# A nanobody against a Pontiella GAF domain-containing protein

The target, a GAF domain-containing protein from Pontiella: MLTYLNASSIATPNWIGWNMSKNKTMDTKCLLEALSSIASKLCSSNGEEALYEILSTLGIAVGVDRTYLFDFTITADGNLIASQRAEWVEVGQERQIANPELQNFDMEASGFSDWNERMLAGEVIASLTSHLPAAQQEVLREKQGILSIVFVPVFSKGKLWGAIGYDDCSTEREWKHEEIEALRIASSIVGVLCYES

The starting nanobody, numbered sequentially along its chain: QVQLVESGGGLVQAGGSLRLSCAASGRTDSIYAMGWFRQAPGKERDIVAAIIIGIGFTYYADSVKGRFTISRDNAKNTVYLQMNSLKPEDTAVYYCNARSIDPETLENILSWGQGTQVTVSS

Here is the predicted structure of the unmutated complex.
Amino acid sequence: MLTYLNASSIATPNWIGWNMSKNKTMDTKCLLEALSSIASKLCSSNGEEALYEILSTLGIAVGVDRTYLFDFTITADGNLIASQRAEWVEVGQERQIANPELQNFDMEASGFSDWNERMLAGEVIASLTSHLPAAQQEVLREKQGILSIVFVPVFSKGKLWGAIGYDDCSTEREWKHEEIEALRIASSIVGVLCYES
Amino acid sequence: QVQLVESGGGLVQAGGSLRLSCAASGRTDSIYAMGWFRQAPGKERDIVAAIIIGIGFTYYADSVKGRFTISRDNAKNTVYLQMNSLKPEDTAVYYCNARSIDPETLENILSWGQGTQVTVSS
């Protein structure tokens, strides 16, 4: 009993999460194994019920602080209205699932209209948030603490359904082309296996 | 919350094998991942292996790939680390951990065991 109350016994900051120590890098083999595991799970179970396990697997394999799924409603003029549907966060990171500003988020009104065209075209957005326009930095960097982001469209039945996001809130991590392509595959698996039935 | 009890550590000669066990109790249905970390004297605690429950994704540090295997017994809420071809540099205290979600607050919780010593002699 006392050992469970003695939180001071071992809690050191640099191993509280499963993040690798300094010099985070995406292990391509690890990510491919994660994608294989996700595909196997989705072939054998309801995809919606597995969303948290999928997001946690991706977050751990990629080595980020948050993974999340947005769905989109597309307006008549092509604007995206985004709502966060699910999320996984690393221990010690602030959750955003209860943030009302991430429900019915109007991309155009919030200064993200350039993301509308990019998502509809199937483009992955990968950037340090310090390189984004000021209005986008306010939402992503100032309000959410995001230092680096990947945002990957999810298509279902040939139509843009939503996006999977990956946030590094600890380092200004740059993304390699191979990493981005692997995350594109993850979104394709999710779109086909979770949202085409 | 979640309690973790490690067993199976000990003294072994180089080239030998050990199997560590980590039994979880308490709110075990909230556990979504389990893993093993180790800490050698004078070094930082490093991840050794991990498993995502349900999906079955496993992760291994480069230094143990091909020698160590993490596995889980669903019925017993127990995670194992099979350690083969042990080397003196594998000498460390091995800690089990679990990642769980509080179903009411949705807070991620990281739980640790007390550790078990593994010593590999030459």
């Amino acid at each position: 009993m006392l050992t469970y109350l003695n939180a001071s016994s071992i809690a050191t900051p640099n191993w509280i999460g499963w993040n690798m120590s300094k010099n985070k890098t995406m292990d391509t083999k690890c990510l491919l194994e994660a994608l294989s595991s996700i595909a196997s799970k989705l072939c054998s179970s309801n995809g919606e019920e597995a969303l948290y396990e999928i997001l946690s697997t991706l977050g751990i394999a990629v080595g980020v602080d948050r993974t999340y799924l947005f769905d989109f409603t597309i307006t008549a003029d092509g604007n995206l209205i985004a709502s966060q549907r699910a999320e996984w966060v690393e221990v010690g990171q602030e959750r955003q699932i209860a943030n009302p500003e991430l429900q019915n988020f109007d991309m155009e009104a919030s200064g993200f209209s350039d993301w509308n065209e990019r998502m509809l075209a199937g483009e992955v957005i990968a950037s340090l948030t310090s390189h984004l326009p000021a209005a986008q930095q306010e939402v992503l960097r100032e309000k959410q603490g995001i230092l680096s982001i990947v945002f990957v469209p999810v298509f279902s039945k040939g139509k843009l359904w939503g996006a999977i996001g990956y946030d590094d809130c600890s380092t200004e991590r740059e993304w390699k082309h191979e990493e981005i392509e692997a995350l594109r595959i993850a979104s394709s698996i999710v779109g086909v296996l979770c949202y085409e039935s | 919350q979640v309690q973790l009890v490690e067993s199976g550590g000990g003294l072994v000669q180089a080239g030998g094998s050990l199997r560590l066990s980590c039994a979880a109790s308490g709110r075990t249905d909230s556990i979504y991942a389990m893993g093993w970390f180790r800490q050698a004297p004078g070094k930082e605690r490093d991840i050794v292996a991990a498993i995502i429950i349900g999906i079955g994704f496993t992760y291994y540090a480069d230094s143990v790939k091909g020698r160590f295997t993490i596995s889980r017994d669903n019925a017993k809420n127990t995670v194992y680390l099979q350690m083969n071809s042990l080397k003196p540099e594998d000498t460390a205290v091995y800690y089990c951990n679990a990642r769980s979600i509080d179903p009411e607050t949705l807070e991620n919780i990281l739980s640790w065991g007390q550790g078990t010593q593994v010593t590999v002699s030459s």

All structures here are modelled, and every effect on binding comes from a computed interface score rather than an experiment.

## CDR1, CDR2 and the base of CDR3

Round 1 mutates the nanobody's alanine 33 to isoleucine and asparagine 97 to lysine, which together are predicted to impair binding. Ala33, in CDR1, lies against target Trp18, while Asn97, at the base of CDR3, has no stable partner. The variant cannot be placed reliably on the target. A branched side chain may crowd the tryptophan, but the lysine could equally be responsible. The starting design remains the template.

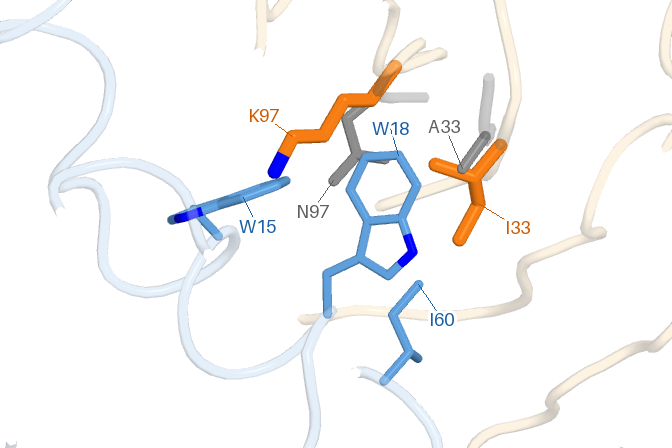
Alanine 33 to isoleucine and asparagine 97 to lysine with target Trp15, Trp18 and Ile60, showing old side chains in gray, new ones in orange and target residues in blue. Throughout, dashed lines are the polar contacts of just the one model drawn; a bond that most other predictions lack is treated as absent in the text.

Round 2 changes phenylalanine 57 to glycine, and the variant is inferior by the score. This CDR2 ring rests on a helical patch formed by target Cys30, Glu33, Ala34, Thr57 and Ala61. With glycine, the model finds no dependable binding mode. The small side chains of the patch probably leave a hollow for the ring, which glycine would leave empty while also loosening the loop.

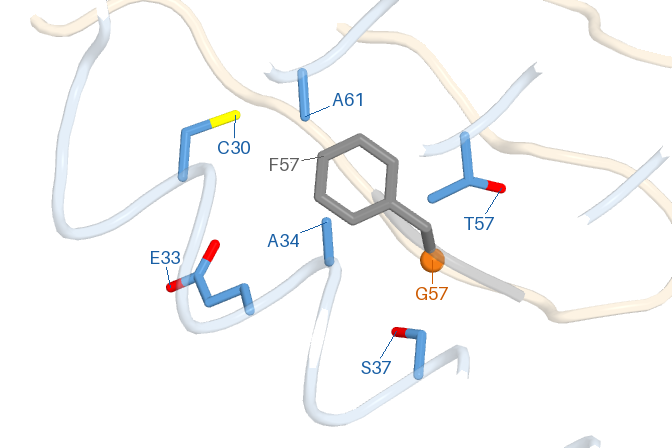
Phenylalanine 57 to glycine, laid onto the template's pose, with target Cys30, Glu33, Ala34, Thr57 and Ala61.

In round 3, threonine 58 to isoleucine plus asparagine 97 to lysine is predicted to be deleterious. Thr58, in CDR2, only grazes target Glu33, and the variant's placement is uncertain. Both variants carrying Lys97 have now lost ground, which casts suspicion on the added charge, although neither tests it alone.

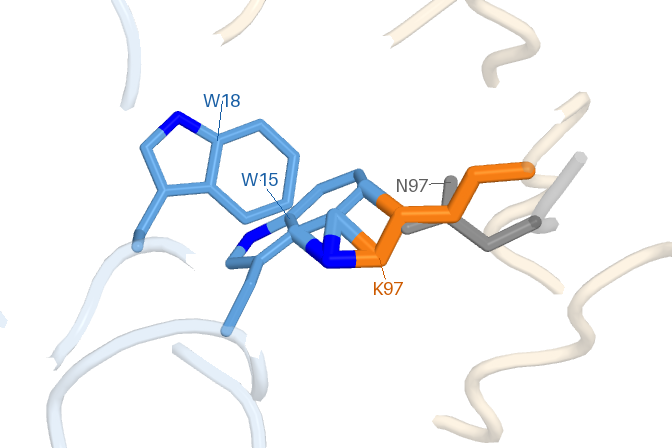
Asparagine 97 to lysine, with target Trp15 and Trp18.

## CDR3 and the helical patch

Round 4, asparagine 108 to aspartate, is predicted to improve binding. Asn108, in CDR3, hydrogen-bonds to the backbone of target Val89 and leans on Val91. Aspartate gives up that bond and makes only glancing contact with target Val89 and Arg95, while framework Arg45 and Trp112 pick up target Ile16. The two side chains are nearly the same shape, so the benefit may come from putting a negative charge near Arg95. Asp108 enters the template.

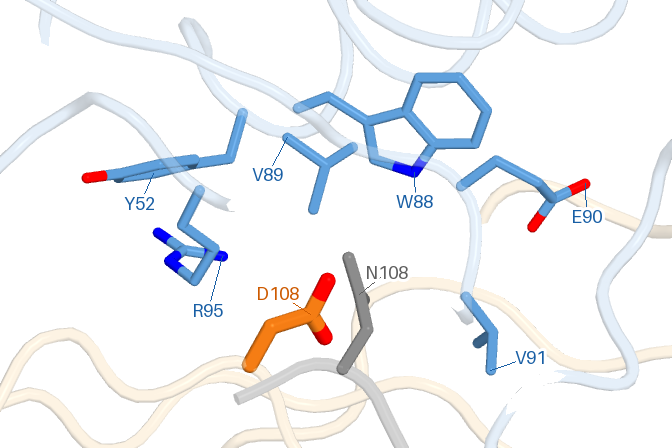
Asparagine 108 to aspartate, with target Val89, Glu90, Val91 and Arg95.

Round 5 combines phenylalanine 57 to alanine, aspartate 108 to glutamate and leucine 110 to phenylalanine, and is far inferior by the score. The mutations strip the ring from the helical patch, lengthen the acid near target Arg95, and add bulk where CDR3 Leu110 meets target Val91. No credible complex emerges. Given round 2, the missing ring is a likely contributor, but the effects cannot be separated.

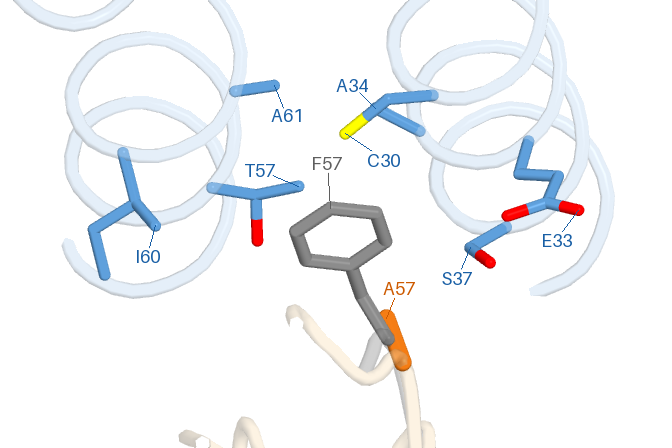
Phenylalanine 57 to alanine, laid onto the template's pose, with target Cys30, Glu33, Ala34, Thr57 and Ala61.

Arginine 99 to tyrosine, in round 6, is predicted to impair binding severely. From CDR3, Arg99 lies against target Trp18 and Trp88, donates a hydrogen bond to the Val89 backbone and forms a salt bridge with Glu90. The tyrosine variant has no well-defined position on the target. A ring could in principle pack against tryptophans, so the loss probably reflects arginine's flexible reach and its positively charged, hydrogen-bonding tip.

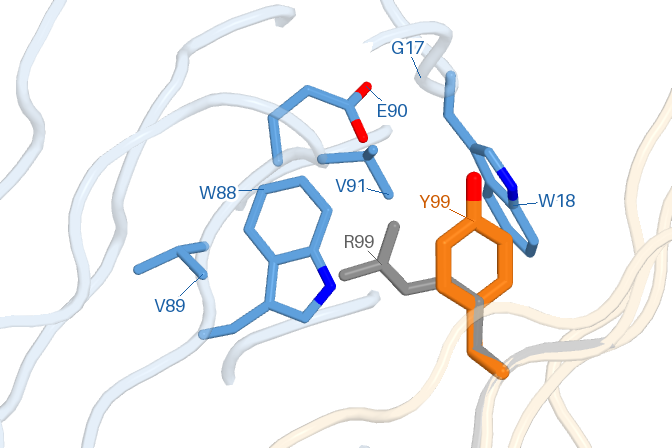
Arginine 99 to tyrosine, laid onto the template's pose, with target Trp18, Trp88, Val89 and Glu90.

Round 7 makes a single mutation, phenylalanine 57 to leucine, which is predicted to be strongly deleterious. The ring's contacts, from target Cys30 across to Ala61, again give way to an unreliable model. Leucine is large and nonpolar, so hydrophobicity alone appears insufficient: the patch seems to suit a broad, flat side chain. The template is still the round 4 design.

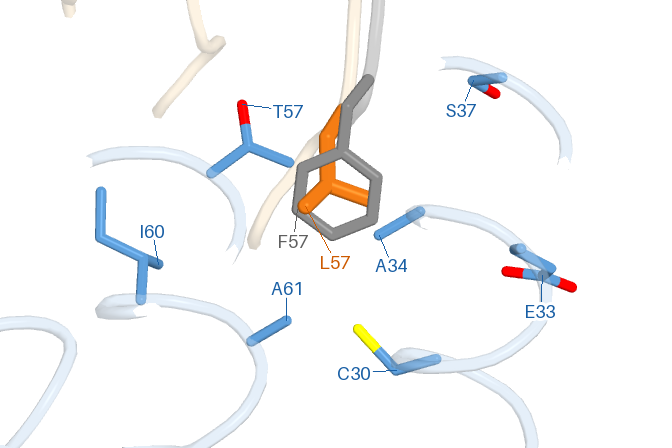
Phenylalanine 57 to leucine, with target Cys30, Glu33, Ala34, Thr57, Ile60 and Ala61.

## CDR2 along the target helices

Round 8 pairs isoleucine 53 to threonine with leucine 106 to threonine, and the result is superior by the score. Nanobody residue 53 just brushes target Glu53 both before and after. In CDR3, Leu106 has a backbone hydrogen bond to target Arg95, whereas Thr106 only skims Arg95 and Ile97. These contacts do not explain the gain, though polar side chains may suit such lightly engaged positions better than greasy ones. Both threonines are carried forward.

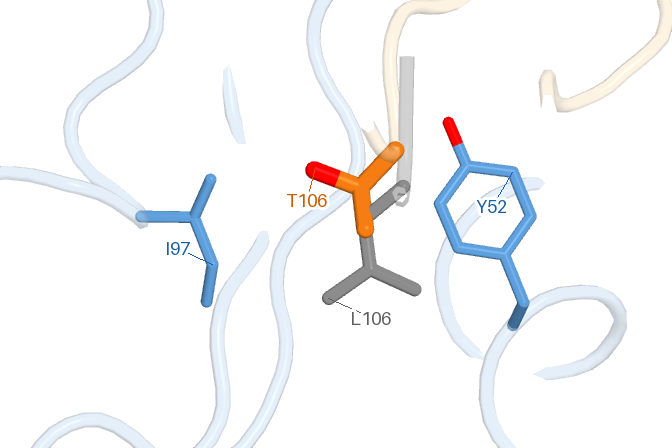
Leucine 106 to threonine, with target Tyr52 and Ile97.

Round 9, isoleucine 52 to threonine, is predicted to impair binding. Ile52, in CDR2, sits against target Glu53 and Thr57, while threonine makes only faint contact with Thr57 and Ile60. Nanobody Ile55 gains target Thr57, but Tyr59 loses target Ile60 and Arg45 loses target Ile16. Unlike its neighbour at 53, this isoleucine is properly packed, and a shorter, polar replacement probably underfills the space.

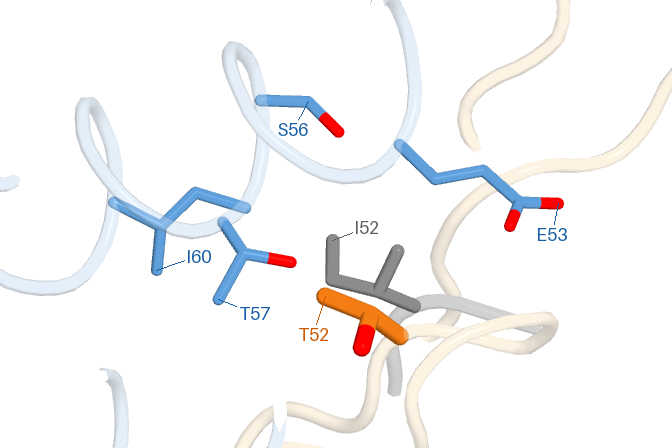
Isoleucine 52 to threonine, with target Glu53, Ser56, Thr57 and Ile60.

In round 10, alanine 50 to glutamine together with tyrosine 59 to tryptophan is predicted to be beneficial. Beforehand, Ala50 touches target Trp18, and Tyr59 spans target Cys30 and Ile60. The nanobody now shifts, and both new CDR2 side chains settle on Ile60. The backbones of nanobody Ile55 and Thr106 gain hydrogen bonds to target Glu53 and Tyr52, respectively. In exchange, Tyr32 loses its hydrogen bond to target Trp88, Ala33 leaves target Trp18, and Arg45 leaves target Ile16. The gain may come from this reseating, and neither mutation can take the credit alone. The pair joins the template.

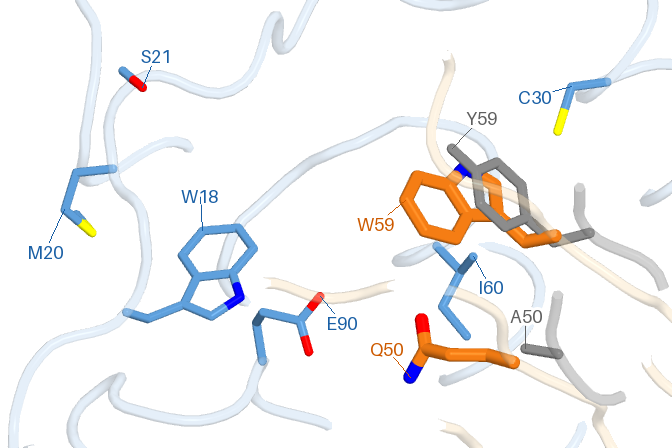
Tyrosine 59 to tryptophan and alanine 50 to glutamine, with target Trp18, Cys30 and Ile60.

Round 11 brings threonine 53 to asparagine and phenylalanine 57 to valine, with a large predicted impairment of binding. Thr53 has only marginal contact with target Glu53, whereas Phe57 covers the helical patch, now including target Ile60. The variant's docking is unresolved. Valine is probably too short to replace the ring, although the asparagine may also contribute.

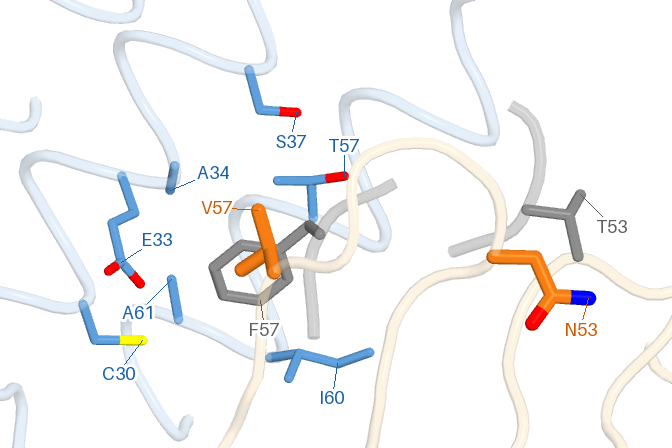
Phenylalanine 57 to valine and threonine 53 to asparagine, with target Cys30, Glu33, Ala34, Thr57, Ile60 and Ala61.

Glycine 54 to glutamine and phenylalanine 57 to glutamine, in round 12, leave the design far inferior by the score. The Gly54 backbone hydrogen-bonds to target Glu53, and a side chain there could disturb the CDR2 turn. Glutamine at 57 would put a polar amide on a mostly nonpolar surface. Either could explain why no trustworthy complex is found, and the round 10 template stays.

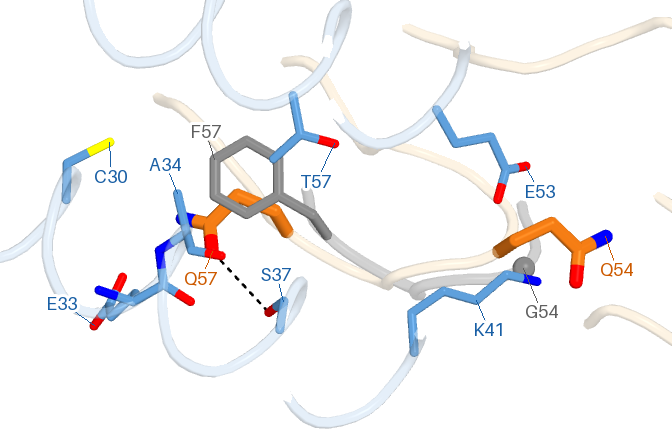
Phenylalanine 57 to glutamine and glycine 54 to glutamine, with target Cys30, Glu33, Ala34, Glu53 and Thr57.

## CDR3 and the surface around target Tyr52

Round 13 returns aspartate 108 to asparagine, which is predicted to be deleterious. In this template, Asp108 forms a salt bridge with target Arg95. Asparagine recovers its hydrogen bond to the Val89 backbone, but the nanobody moves, Gln50 comes off target Ile60, and Thr106 loses its bond to target Tyr52. Aspartate has now outscored asparagine in two backgrounds, which supports a role for the charge.

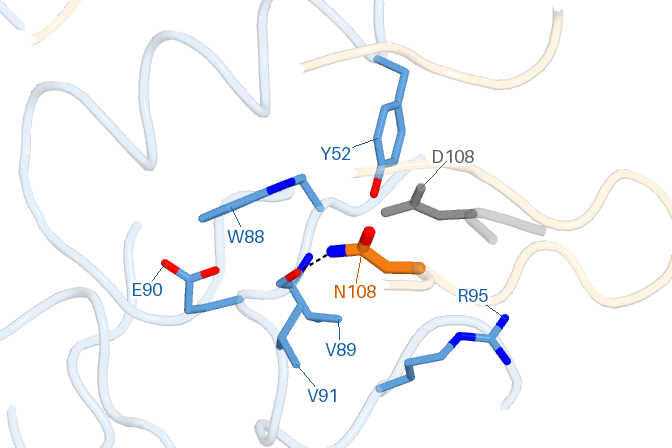
Aspartate 108 to asparagine, with target Tyr52, Val89 and Arg95.

Round 14 mutates isoleucine 101 to proline, glutamate 107 to glycine and leucine 110 to alanine, a CDR3 combination predicted to improve binding. Proline keeps isoleucine's contact with target Tyr52. Glu107 has no steady partner, whereas the Gly107 backbone hydrogen-bonds to that same tyrosine. Leu110 is by now only grazing target Val91, and alanine makes no lasting contact. Elsewhere, framework Ile47 gains target Met20 and Thr106 gains target Arg85, while Arg99 leaves target Trp88. Proline's rigidity and glycine's freedom may together shape the loop around Tyr52, but their individual effects are unknown. All three mutations pass into the template.

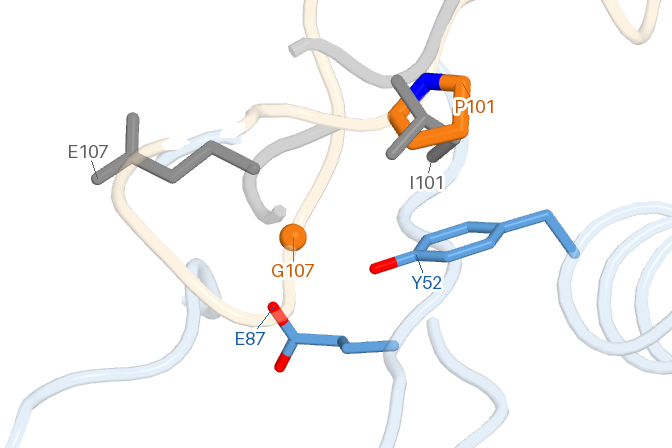
Glutamate 107 to glycine and isoleucine 101 to proline, with the previous binder laid onto the new pose, beside target Tyr52 and Glu87.

In round 15, tyrosine 32 to threonine with tryptophan 59 to tyrosine is predicted to be neutral. Tyr32, in CDR1, covers target Tyr52, Glu53 and Ser56, of which threonine retains only Glu53. Tyr59 keeps target Ile60 and regains Cys30. As the complex shifts, nanobody Ile52 gains target Ser56 and Asp108 gains target Trp88, but Gly107 loses its bond to target Tyr52. The gains and losses may simply cancel, and the template is unchanged.

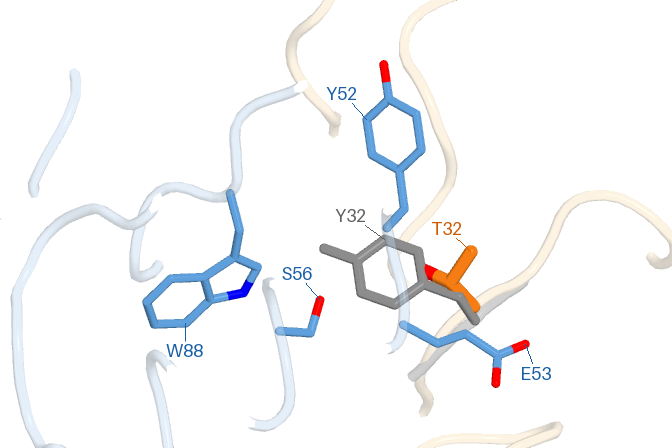
Tyrosine 32 to threonine, with target Tyr52, Glu53, Ser56 and Trp88.

Round 16, tryptophan 59 to methionine and arginine 99 to phenylalanine, is predicted to be highly deleterious. Methionine touches target Trp18, Lys24 and Cys30 as well as tryptophan's partner, Ile60. Phenylalanine trades arginine's hydrogen bond to the Val89 backbone for packing on target Trp15 and Val91. The nanobody repositions, gaining some contacts, including the bond from Tyr32 to target Trp88, while framework Phe37 and Glu44 lose target Val91 and Asn19. New contacts evidently need not mean a better fit. Round 6 makes the loss of arginine the likelier cause, without clearing methionine.

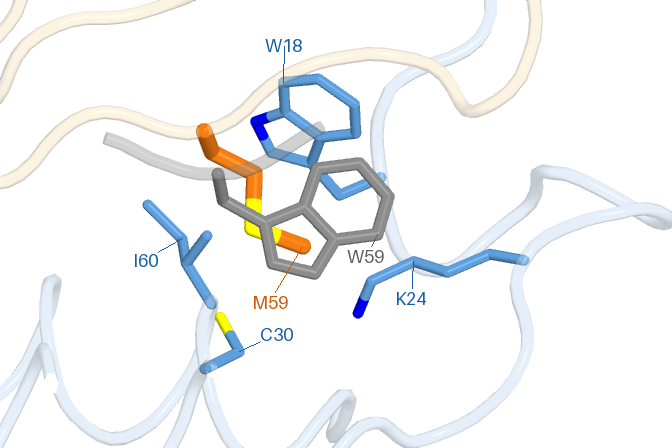
Tryptophan 59 to methionine, with target Trp18, Lys24, Cys30 and Ile60.

## The whole interface

The best design is the round 14 template, which is far superior to the start by the score and has a confidently modelled interface. It carries Gln50, Thr53, Trp59, Pro101, Thr106, Gly107, Asp108 and Ala110.

Its sequence: QVQLVESGGGLVQAGGSLRLSCAASGRTDSIYAMGWFRQAPGKERDIVAQIITGIGFTWYADSVKGRFTISRDNAKNTVYLQMNSLKPEDTAVYYCNARSPDPETTGDIASWGQGTQVTVSS

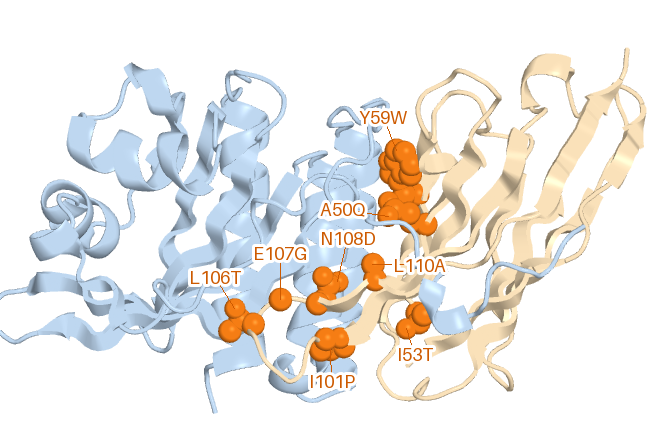
The final complex, with the target in pale blue, the nanobody in pale orange and side chains that differ from the start as orange spheres.

On the target's helices, the predictions favor a well-packed CDR2. Phe57 supplies a flat ring for the patch around target Ala34 and Thr57, Ile52 and Ile55 add nonpolar bulk, and the backbones of Gly54 and Ile55 bond to target Glu53. Gln50 and an aromatic residue at 59 cover target Ile60.

In CDR3, they favor arginine at 99, bonded to the target's Val89 backbone, and aspartate over asparagine at 108, although Asp108 ends up resting on target Tyr52 rather than bridging to Arg95. That tyrosine also meets nanobody Tyr32, Pro101 and the backbones of Thr106 and Gly107. The framework completes the site, with Trp112 and Arg45 on target Trp18, Phe37 on target Val91 and Ile47 on target Met20, though these positions are untested.

The predictions argue against smaller or non-aromatic residues at 57, aromatic replacements for Arg99, threonine at 52 and, less certainly, lysine at 97. They leave more room at the lightly engaged positions 53, 106, 107 and 110, where smaller or polar residues accompany the predicted gains.